# Side-chain swaps in a minibinder against a CSD domain-containing protein

The target was a CSD domain-containing protein from Alphaproteobacteria.

Target sequence: MINGKIKWFNPTKGYGFIAVEGRGDVFLHVSALEKANISQLDVDQEITFDIGENRGKETAINVQTIPPTEPAGSTIDPKVLGNS

Starting binder sequence: SERMAVLLMVQVLKEGVQDALEAGSYRAARALKRATRKFERFVRRNPNATSLQAEREFLRIARREARGLSKNDKNMVLRVGAHKIDALLDELNQ

This is the structural model for those sequences.
Amino acid sequence: MINGKIKWFNPTKGYGFIAVEGRGDVFLHVSALEKANISQLDVDQEITFDIGENRGKETAINVQTIPPTEPAGSTIDPKVLGNS
Amino acid sequence: SERMAVLLMVQVLKEGVQDALEAGSYRAARALKRATRKFERFVRRNPNATSLQAEREFLRIARREARGLSKNDKNMVLRVGAHKIDALLDELNQ
């Protein structure tokens, strides 16, 4: 998985770009957010993802926000649900 | 039809220029605008071009107009343009 920050995303237009240090910007389509049940993104939101392809063009897939958008905010473990 | 699809490509590419402007990507927006104007001229002069031929020609024009831009701005010109065309063709294929 690759770490990046949302450079910009327009929910009305359904696309944007993720800034990735050392690699350059990666295209982000709204379908990747829908598959991940992500409904809100802010500029500079930290995000993890894989590089996939659609029609021979690179795109973000398997997108996940940091921190995750749902469970209670256990510190650095995004998968912790409920505190011990 | 093929001809209608190609004519609509010019329209959706103009929308792509506006998207880049709204995102604050002014150099990419300006290059995309130049590419779109040259592409519109190609479309008017080539009434028998297929949608595949037109898309290939747009990308060729866009690469030329993006010369001298940063890597990210070149990528934005090409990916915004390609996205608008792909979205159009997907919509028309339904």
């Amino acid at each position: 998985m690759i770490n990046g920050k949302i450079k910009w995303f327009n929910p009305t237009k359904g696309y944007g770009f993720i800034a990735v240090e050392g690699r350059g910007d990666v295209f982000l389509h709204v379908s990747a957010l829908e598959k991940a049940n992500i409904s809100q993104l802010d500029v500079d939101q930290e995000i993890t993802f894989d590089i996939g392809e659609n029609r021979g063009k690179e795109t973000a897939i398997n997108v996940q926000t940091i921190p995750p958008t749902e469970p209670a905010g256990s510190t650095i473990d995004p998968k912790v649900l409920g505190n011990s | 039809s093929e001809r209608m699809a190609v004519l609509l490509m010019v329209q959706v590419l103009k929308e792509g220029v506006q998207d880049a402007l709204e995102a604050g990507s002014y150099r990419a927006a300006r290059a995309l605008k130049r590419a779109t104007r040259k592409f519109e001229r190609f479309v008017r002069r080539n009434p028998n071009a297929t949608s595949l031929q037109a898309e290939r020609e747009f990308l060729r024009i866009a690469r030329r107009e993006a010369r001298g831009l940063s890597k990210n701005d070149k990528n934005m010109v090409l990916r915004v343009g390609a996205h608008k065309i792909d979205a159009l063709l997907d919509e028309l294929n339904q």

All structures and binding effects described here were predicted by computation, and none was measured in a laboratory.

## Helix 4 and the target's aromatic face

The first variant carried the binder swaps Ala23→Tyr in helix 1 and Asn72→Arg, Met76→Ile and His83→Phe in helix 4, and computed binding went down sharply. Originally, Ala23 and Met76 lay against target Trp8, Asn72 hydrogen-bonded to the backbone of target Asp25, and His83 met target Tyr15 and Phe27. The variant could not be placed reliably, leaving its contacts unknown, and the starting sequence remained the working design.

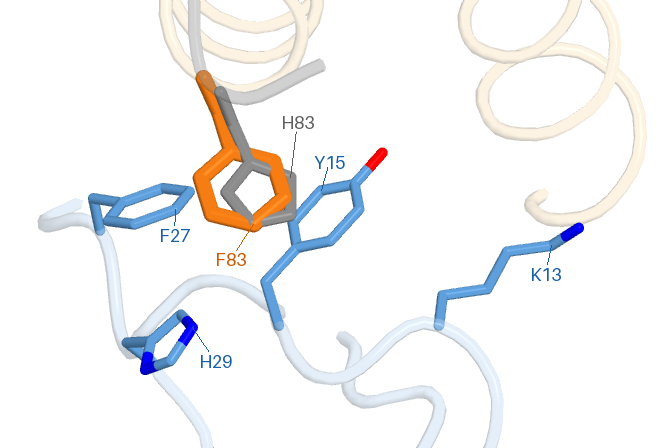
His83→Phe is shown with target Lys13, Tyr15, Phe27 and His29, the old side chain in gray, the new one in orange and the target's residues in blue. In every panel, a dashed line is a polar contact in that particular model; the text goes by what most predictions agree on, which may be fewer bonds.

Asn75→Ile, Arg79→Ile, Ala82→Gln and Asp86→Asn, all in helix 4, were predicted to destabilize the complex severely. Asn75 and Arg79 had hydrogen-bonded to the target backbone at Asp25 and Glu58, while Asp86 formed salt bridges with target Arg55 and Lys57. No dependable structure emerged, but isoleucine side chains cannot hydrogen-bond and asparagine has no charge, so lost polar contacts may have contributed.

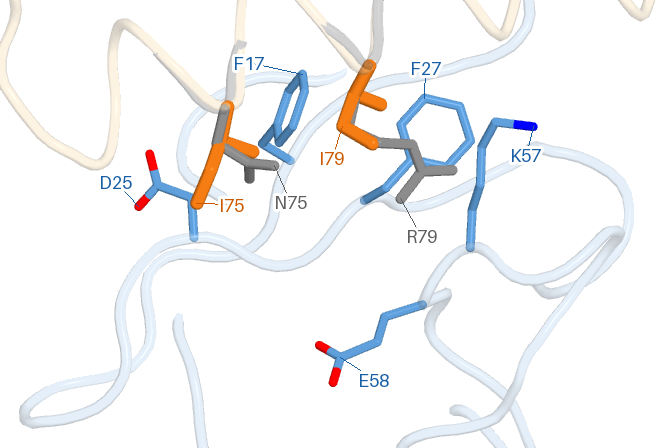
Arg79→Ile and Asn75→Ile are laid onto the earlier design's pose beside target Phe17, Asp25, Phe27, Lys57 and Glu58.

With Asn72→His, Met76→Leu, Arg79→Glu and Asp90→Leu, the binder came out far behind in the prediction. Met76 and Arg79 had both rested on target Phe17, and Asp90 had paired with target Arg55. The new arrangement was uncertain, though a carboxylate beside aromatic rings and a missing salt bridge were plausible costs.

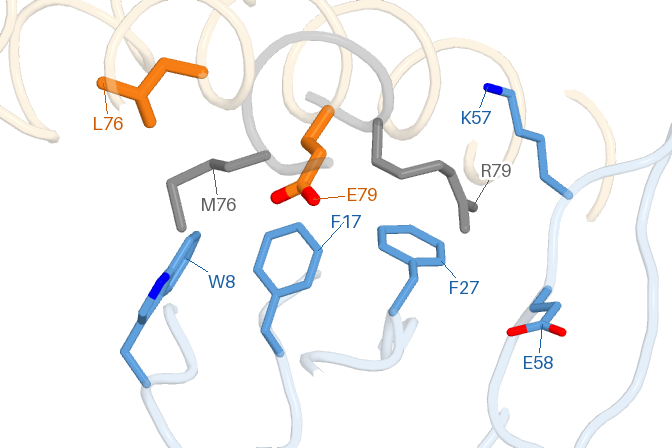
Arg79→Glu and Met76→Leu appear with target Trp8, Phe17, Phe27, Lys57 and Glu58.

Thr36→Val in helix 2, with His83→Phe and Lys84→Leu in helix 4, was predicted to stabilize the complex, and this variant became the working design. Phe83 kept the histidine's contacts with target Tyr15 and Phe27 and added His29, suggesting that a nonpolar ring suited this aromatic cluster. Lys84 had grazed target Tyr15, whereas Leu84 leaned on target Lys13. Position 36 made no lasting contact in either form.

Elsewhere, binder Glu15 gained a salt bridge to target Lys13, and binder Asp86 lost its bridge to target Lys57. No swap could be credited alone, but Phe83 was evidently tolerable, which pointed to its companions as the trouble in the first variant.

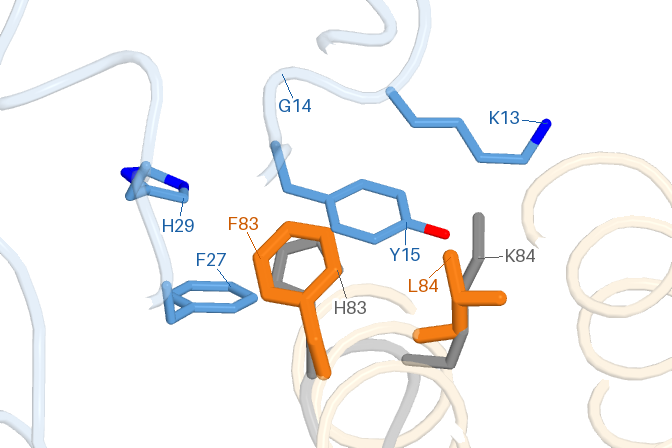
His83→Phe and Lys84→Leu are drawn among target Lys13, Gly14, Tyr15, Phe27 and His29.

After Glu15→Leu, Arg79→Tyr, Ala82→Ser and Phe83→Tyr, computed binding went down steeply. Leucine in helix 1 could not keep the new salt bridge to target Lys13, and Tyr83 added a hydroxyl where phenylalanine had fitted among three target rings. Either might have mattered, but the model was too uncertain to tell.

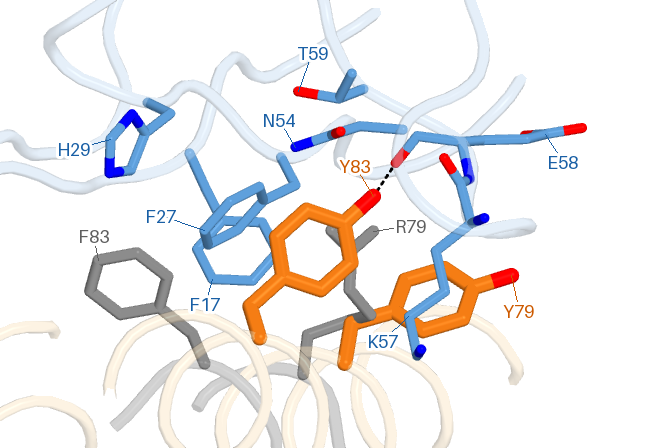
Phe83→Tyr and Arg79→Tyr are shown near target Phe17, Phe27, His29, Lys57 and Glu58.

The combination of Phe39→Leu, Arg79→Thr and Leu84→Arg was expected to hurt greatly, and it yielded no trustworthy placement. Arg79 had stretched across target Phe17, Phe27 and Lys57. Leu84 had touched target Lys13, which an arginine might repel. Phe39, in helix 2, had no regular target contact, so any effect there was probably on the binder's own fold.

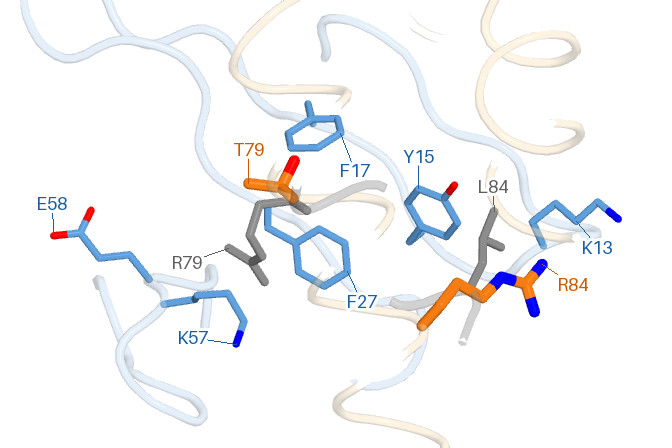
Arg79→Thr and Leu84→Arg appear beside target Lys13, Tyr15, Phe17, Phe27 and Lys57.

## The loop after helix 1 and the middle of helix 4

Ser25→Glu in the loop, Tyr26→Ile in helix 2 and Ala82→Asp in helix 4 came out ahead in the prediction, and all were carried forward. Ser25 had hydrogen-bonded to target Lys7. The longer, charged Glu25 formed a salt bridge with that lysine and also lay against target Trp8, hydrogen-bonding to it. Asp82 turned a faint contact with target Lys57 into close packing and a salt bridge, while neither residue at position 26 engaged the target steadily. Matching two target lysines with carboxylates was the likeliest source of the gain, although neither swap was tested alone.

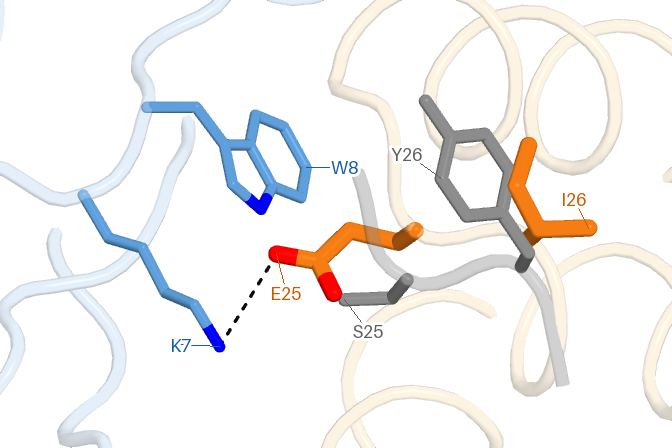
Ser25→Glu and Tyr26→Ile are drawn with target Lys7 and Trp8.

A variant with Glu22→Trp, Ala23→Ile, Arg79→Tyr and Asp86→Trp scored far below the new working design in predicted binding. Glu22 had only brushed the target's C-terminal tail, but Ala23 had sat against target Trp8 and Asp86 had paired with target Arg55. Added bulk may have crowded the interface, though no reliable structure was available to check this.

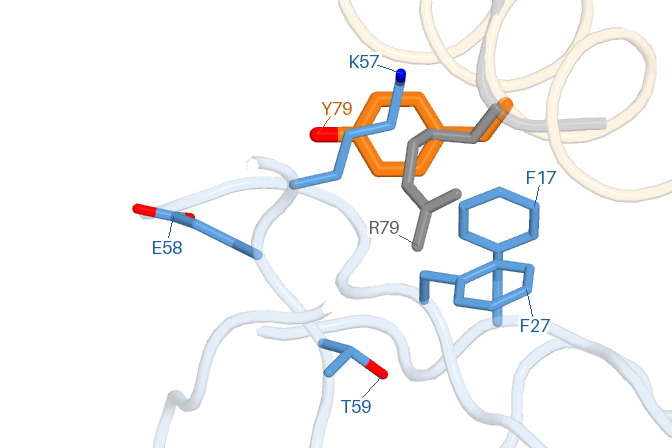
Arg79→Tyr is shown among target Phe17, Phe27, Lys57, Glu58 and Thr59.

Val10→Ile, Leu59→Lys and Arg79→Thr left computed binding essentially unchanged and were not kept. Positions 10 and 59, in helices 1 and 3, had no persistent target contacts before or after. Thr79 still touched target Phe17 and Phe27 but gave up the arginine's contact with Lys57 and its hydrogen bond to the Glu58 backbone. Covering the two rings therefore seemed sufficient here, and the earlier loss with Thr79 more probably involved Phe39→Leu or Leu84→Arg, although the background differed.

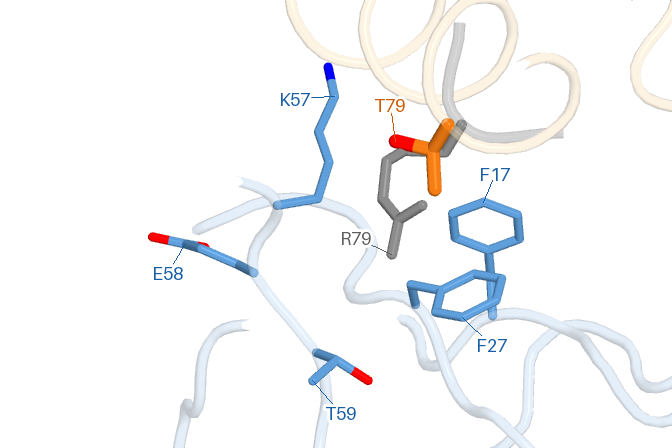
Arg79→Thr appears with target Phe17, Phe27, Lys57, Glu58 and Thr59.

Together, Glu22→Arg, Glu25→Ile, Asn72→Met and Phe83→Leu were predicted to destabilize the complex greatly, leaving the binder's position unresolved. The swaps removed the carboxylate that engaged target Lys7 and Trp8, the amide that bonded to the backbone of target Asp25, and the ring beside target Phe27. The damage may thus have been spread over several sites.

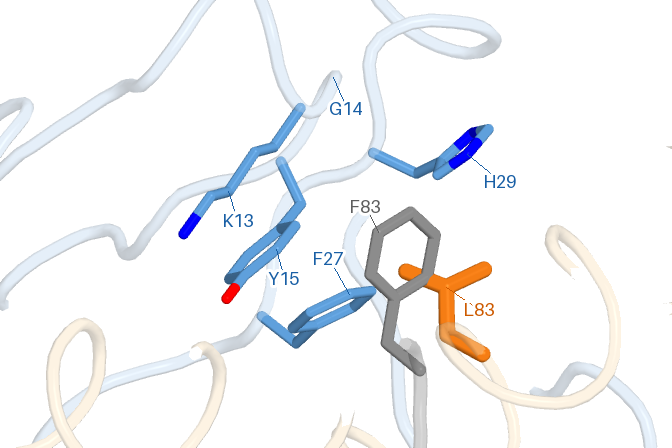
Phe83→Leu is drawn beside target Lys13, Gly14, Tyr15, Phe27 and His29.

Glu25→Arg, Arg79→Trp and Asp90→Glu sent computed binding far down. Arg25 put a positive charge where glutamate had paired with target Lys7, making repulsion a reasonable guess. Tryptophan may also have been too broad for the site over target Phe17 and Phe27, whereas Glu90 kept the charge that had attracted target Arg55. None of the new contacts could be assigned with confidence.

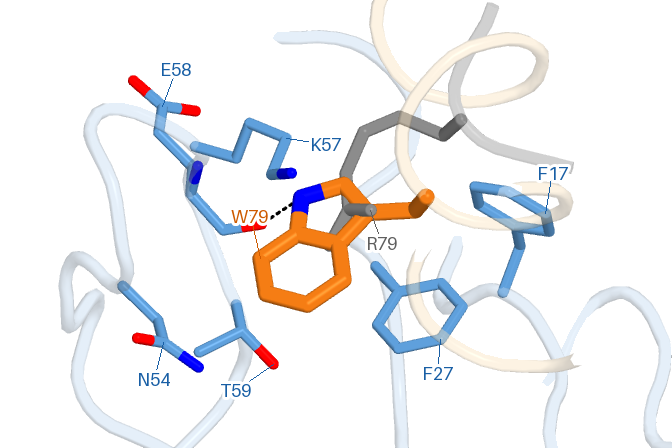
Arg79→Trp is shown near target Phe17, Phe27, Asn54, Lys57 and Glu58.

## Helix 1 and the C-terminal part of helix 4

The next variant combined Glu15→Leu, Asp19→Leu, Glu22→Phe and Phe83→Tyr, and it came out far behind in the prediction. Binder Glu15 and Asp19 had both formed salt bridges with target Lys13, and Asp19 had also hydrogen-bonded to target Asn10 and Tyr15. No clear binding mode was found, but hydrophobic replacements could supply none of those bonds. Tyr83 again appeared in a large loss without being isolated.

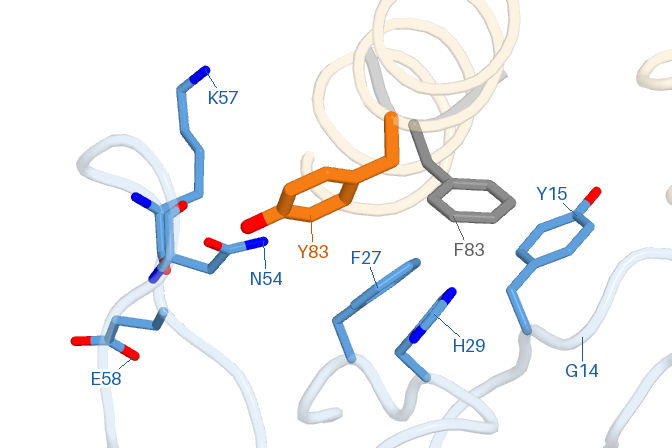
Phe83→Tyr is overlaid on the earlier design's pose with target Tyr15, Phe27, His29, Asn54 and Lys57.

Glu22→Ile, Ala23→Ile, Phe83→Glu and Asp90→Asn were expected to hurt badly. Glutamate replaced the ring that had nestled among target Tyr15, Phe27 and His29, where burying a charge would probably be costly. Asn90 could not form the salt bridge to target Arg55, and Ile23 added bulk near target Trp8. The modelled complex was too doubtful to separate these effects.

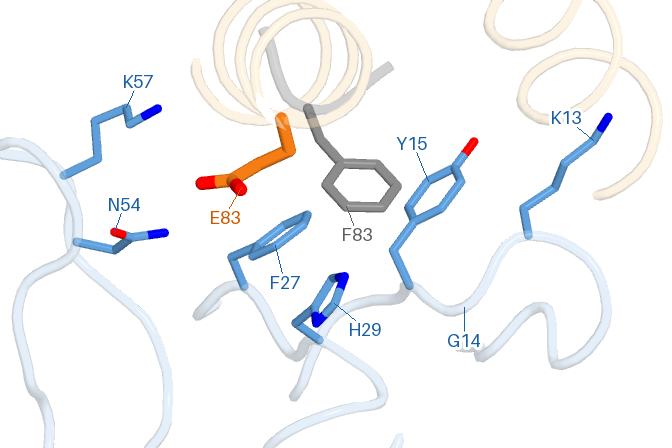
Phe83→Glu appears among target Lys13, Tyr15, Phe27, His29 and Lys57.

With Ala23→Gly, Ala28→Pro, Leu84→Lys and Asp86→Phe, computed binding went up, and the variant became the working design. Phe86 lay against target Arg55 in place of the aspartate's salt bridge, and binder Asp82 now paired with that arginine. Aromatic rings often associate well with arginine, so offering it both a ring and a carboxylate may have helped.

Gly23 only skimmed target Trp8, and position 28, in helix 2, still had no steady target partner. The restored Lys84 touched target Tyr15 but approached the like charge of target Lys13, as binder Arg79 did with target Arg55. Binder Asp19 also lost its hydrogen bond to target Asn10, so the contacts explained the gain only in part.

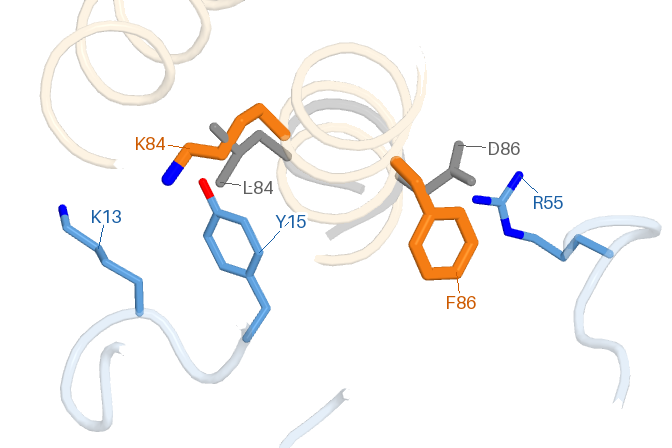
Leu84→Lys and Asp86→Phe are drawn with target Lys13, Tyr15 and Arg55.

## The polar rim of the interface

Gly23→Lys, Asn72→Tyr and Lys84→Ile scored far below this working design in the prediction. Asn72 had fitted against target Gly24 and Asp25, hydrogen-bonding to the latter, and a tyrosine was unlikely to reproduce that close geometry. Lysine also lengthened a previously small residue near target Trp8, while Ile84 altered the side chain against target Tyr15. Where the new residues settled could not be determined.

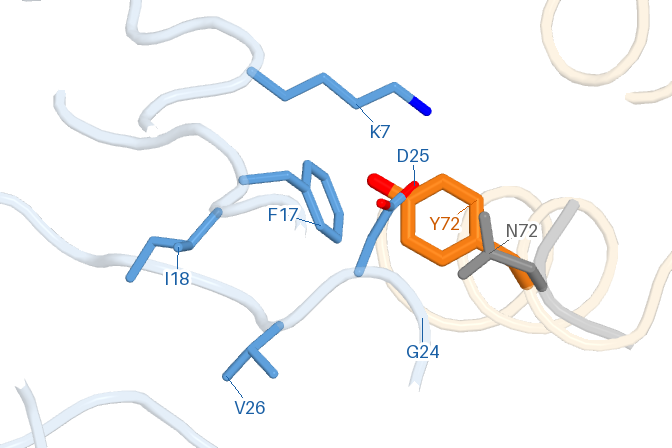
Asn72→Tyr is laid onto the earlier design's pose near target Lys7, Phe17, Gly24, Asp25 and Val26.

The swaps Glu22→Asp, Glu25→Met and Phe83→Gly were predicted to destabilize the complex strongly, and no credible bound arrangement resulted. Glu22 had made only a glancing contact with target Asn10, so the other two were likelier causes. Methionine could not form the salt bridge to target Lys7, and glycine removed the ring from the target's aromatic cluster while possibly weakening helix 4.

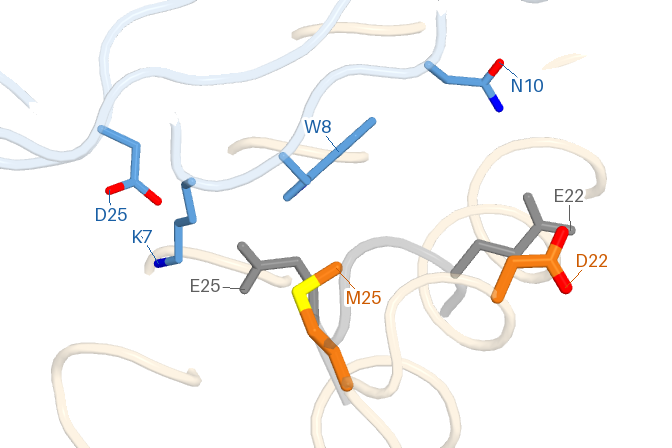
Glu25→Met and Glu22→Asp are shown beside target Lys7, Trp8, Asn10 and Asp25.

Glu15→Phe, Asn72→Ile and Asp82→Thr brought computed binding down by a wide margin. They removed the charges that had paired with target Lys13 and Arg55, along with the amide that had bonded to target Asp25. The binder's placement was ambiguous, but the result suggested that extra hydrophobic surface did not substitute for these polar pairings.

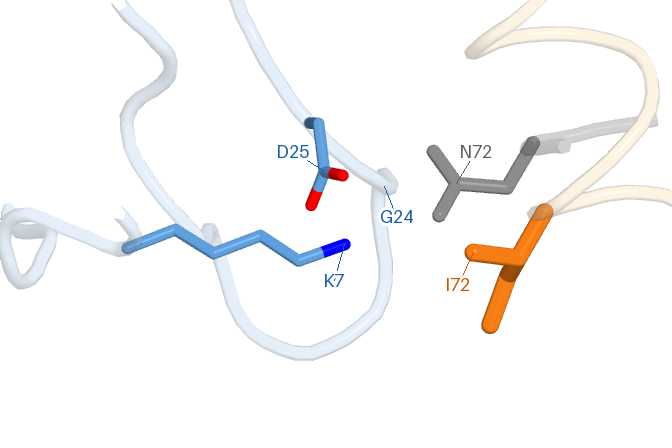
Asn72→Ile appears with target Lys7, Gly24 and Asp25.

A variant bearing Glu15→Asp, Asp19→Ser and Lys84→Arg came out far behind in the prediction. Glu15 had reached target Lys13, while Asp19 and Lys84 had both touched target Tyr15, the aspartate also making a hydrogen bond. The shorter side chains may have fallen short of their partners, and arginine kept a positive charge near target Lys13. Without a dependable structure, the size of the loss remained unexplained.

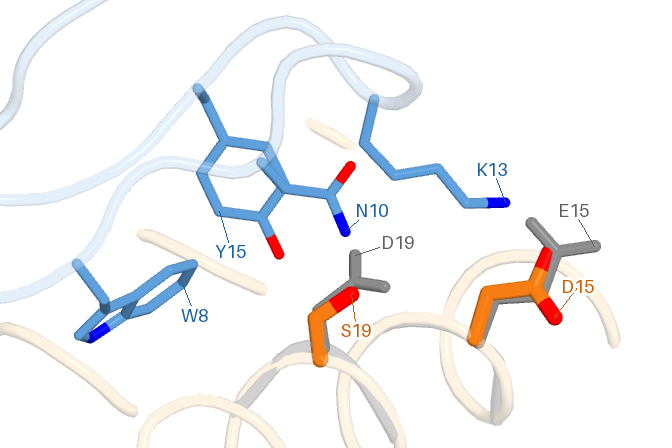
Asp19→Ser and Glu15→Asp are overlaid on the earlier design's pose with target Trp8, Asn10, Lys13 and Tyr15.

## The interface as a whole

The best design overall carried Ala23→Gly, Ser25→Glu, Tyr26→Ile, Ala28→Pro, Thr36→Val, Ala82→Asp, His83→Phe and Asp86→Phe, with position 84 back at its original lysine. It scored far above the starting design in predicted binding, and its interface was modelled with confidence.

Final binder sequence: SERMAVLLMVQVLKEGVQDALEGGEIRPARALKRAVRKFERFVRRNPNATSLQAEREFLRIARREARGLSKNDKNMVLRVGDFKIFALLDELNQ

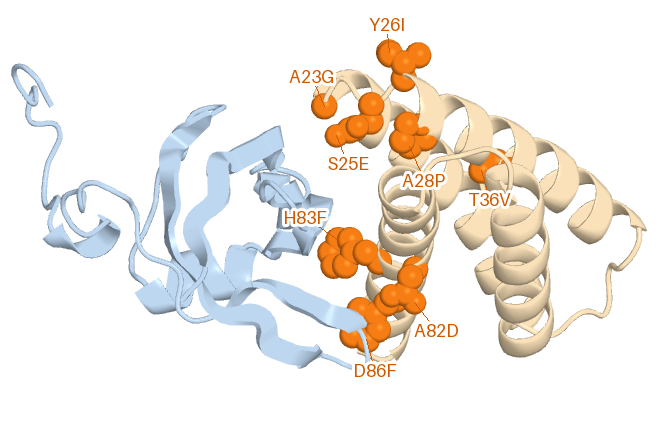
The whole final complex is shown with the target in pale blue, the binder in pale orange and the side chains that differ from the start as orange spheres.

At the center, the predictions favored covering the target's exposed rings with helix 4: Met76 on target Phe17, Val80 on target Tyr15 and Phe17, and Phe83 among target Tyr15, Phe27 and His29. Binder position 79 could cover target Phe17 and Phe27 with arginine or, in one background, threonine.

Around that center, they favored acidic partners for the target's basic residues, namely Glu15 for target Lys13, Glu25 for target Lys7 and Asp82 for target Arg55, with binder Phe86 alongside that arginine. They also favored retaining the hydrogen bonds from binder Asp19 to target Tyr15 and from binder Asn72 to target Asp25, and keeping position 23 as small as alanine or glycine.

The changes to avoid, judging by the large predicted losses, were enlarging binder position 23, replacing Asn72, removing or shortening the acids at 15, 19 and 25, placing an aromatic residue at 79, and exchanging Phe83 for tyrosine, leucine, glutamate or glycine. Because every variant carried several swaps, these preferences were inferred from recurring patterns and were not established one position at a time.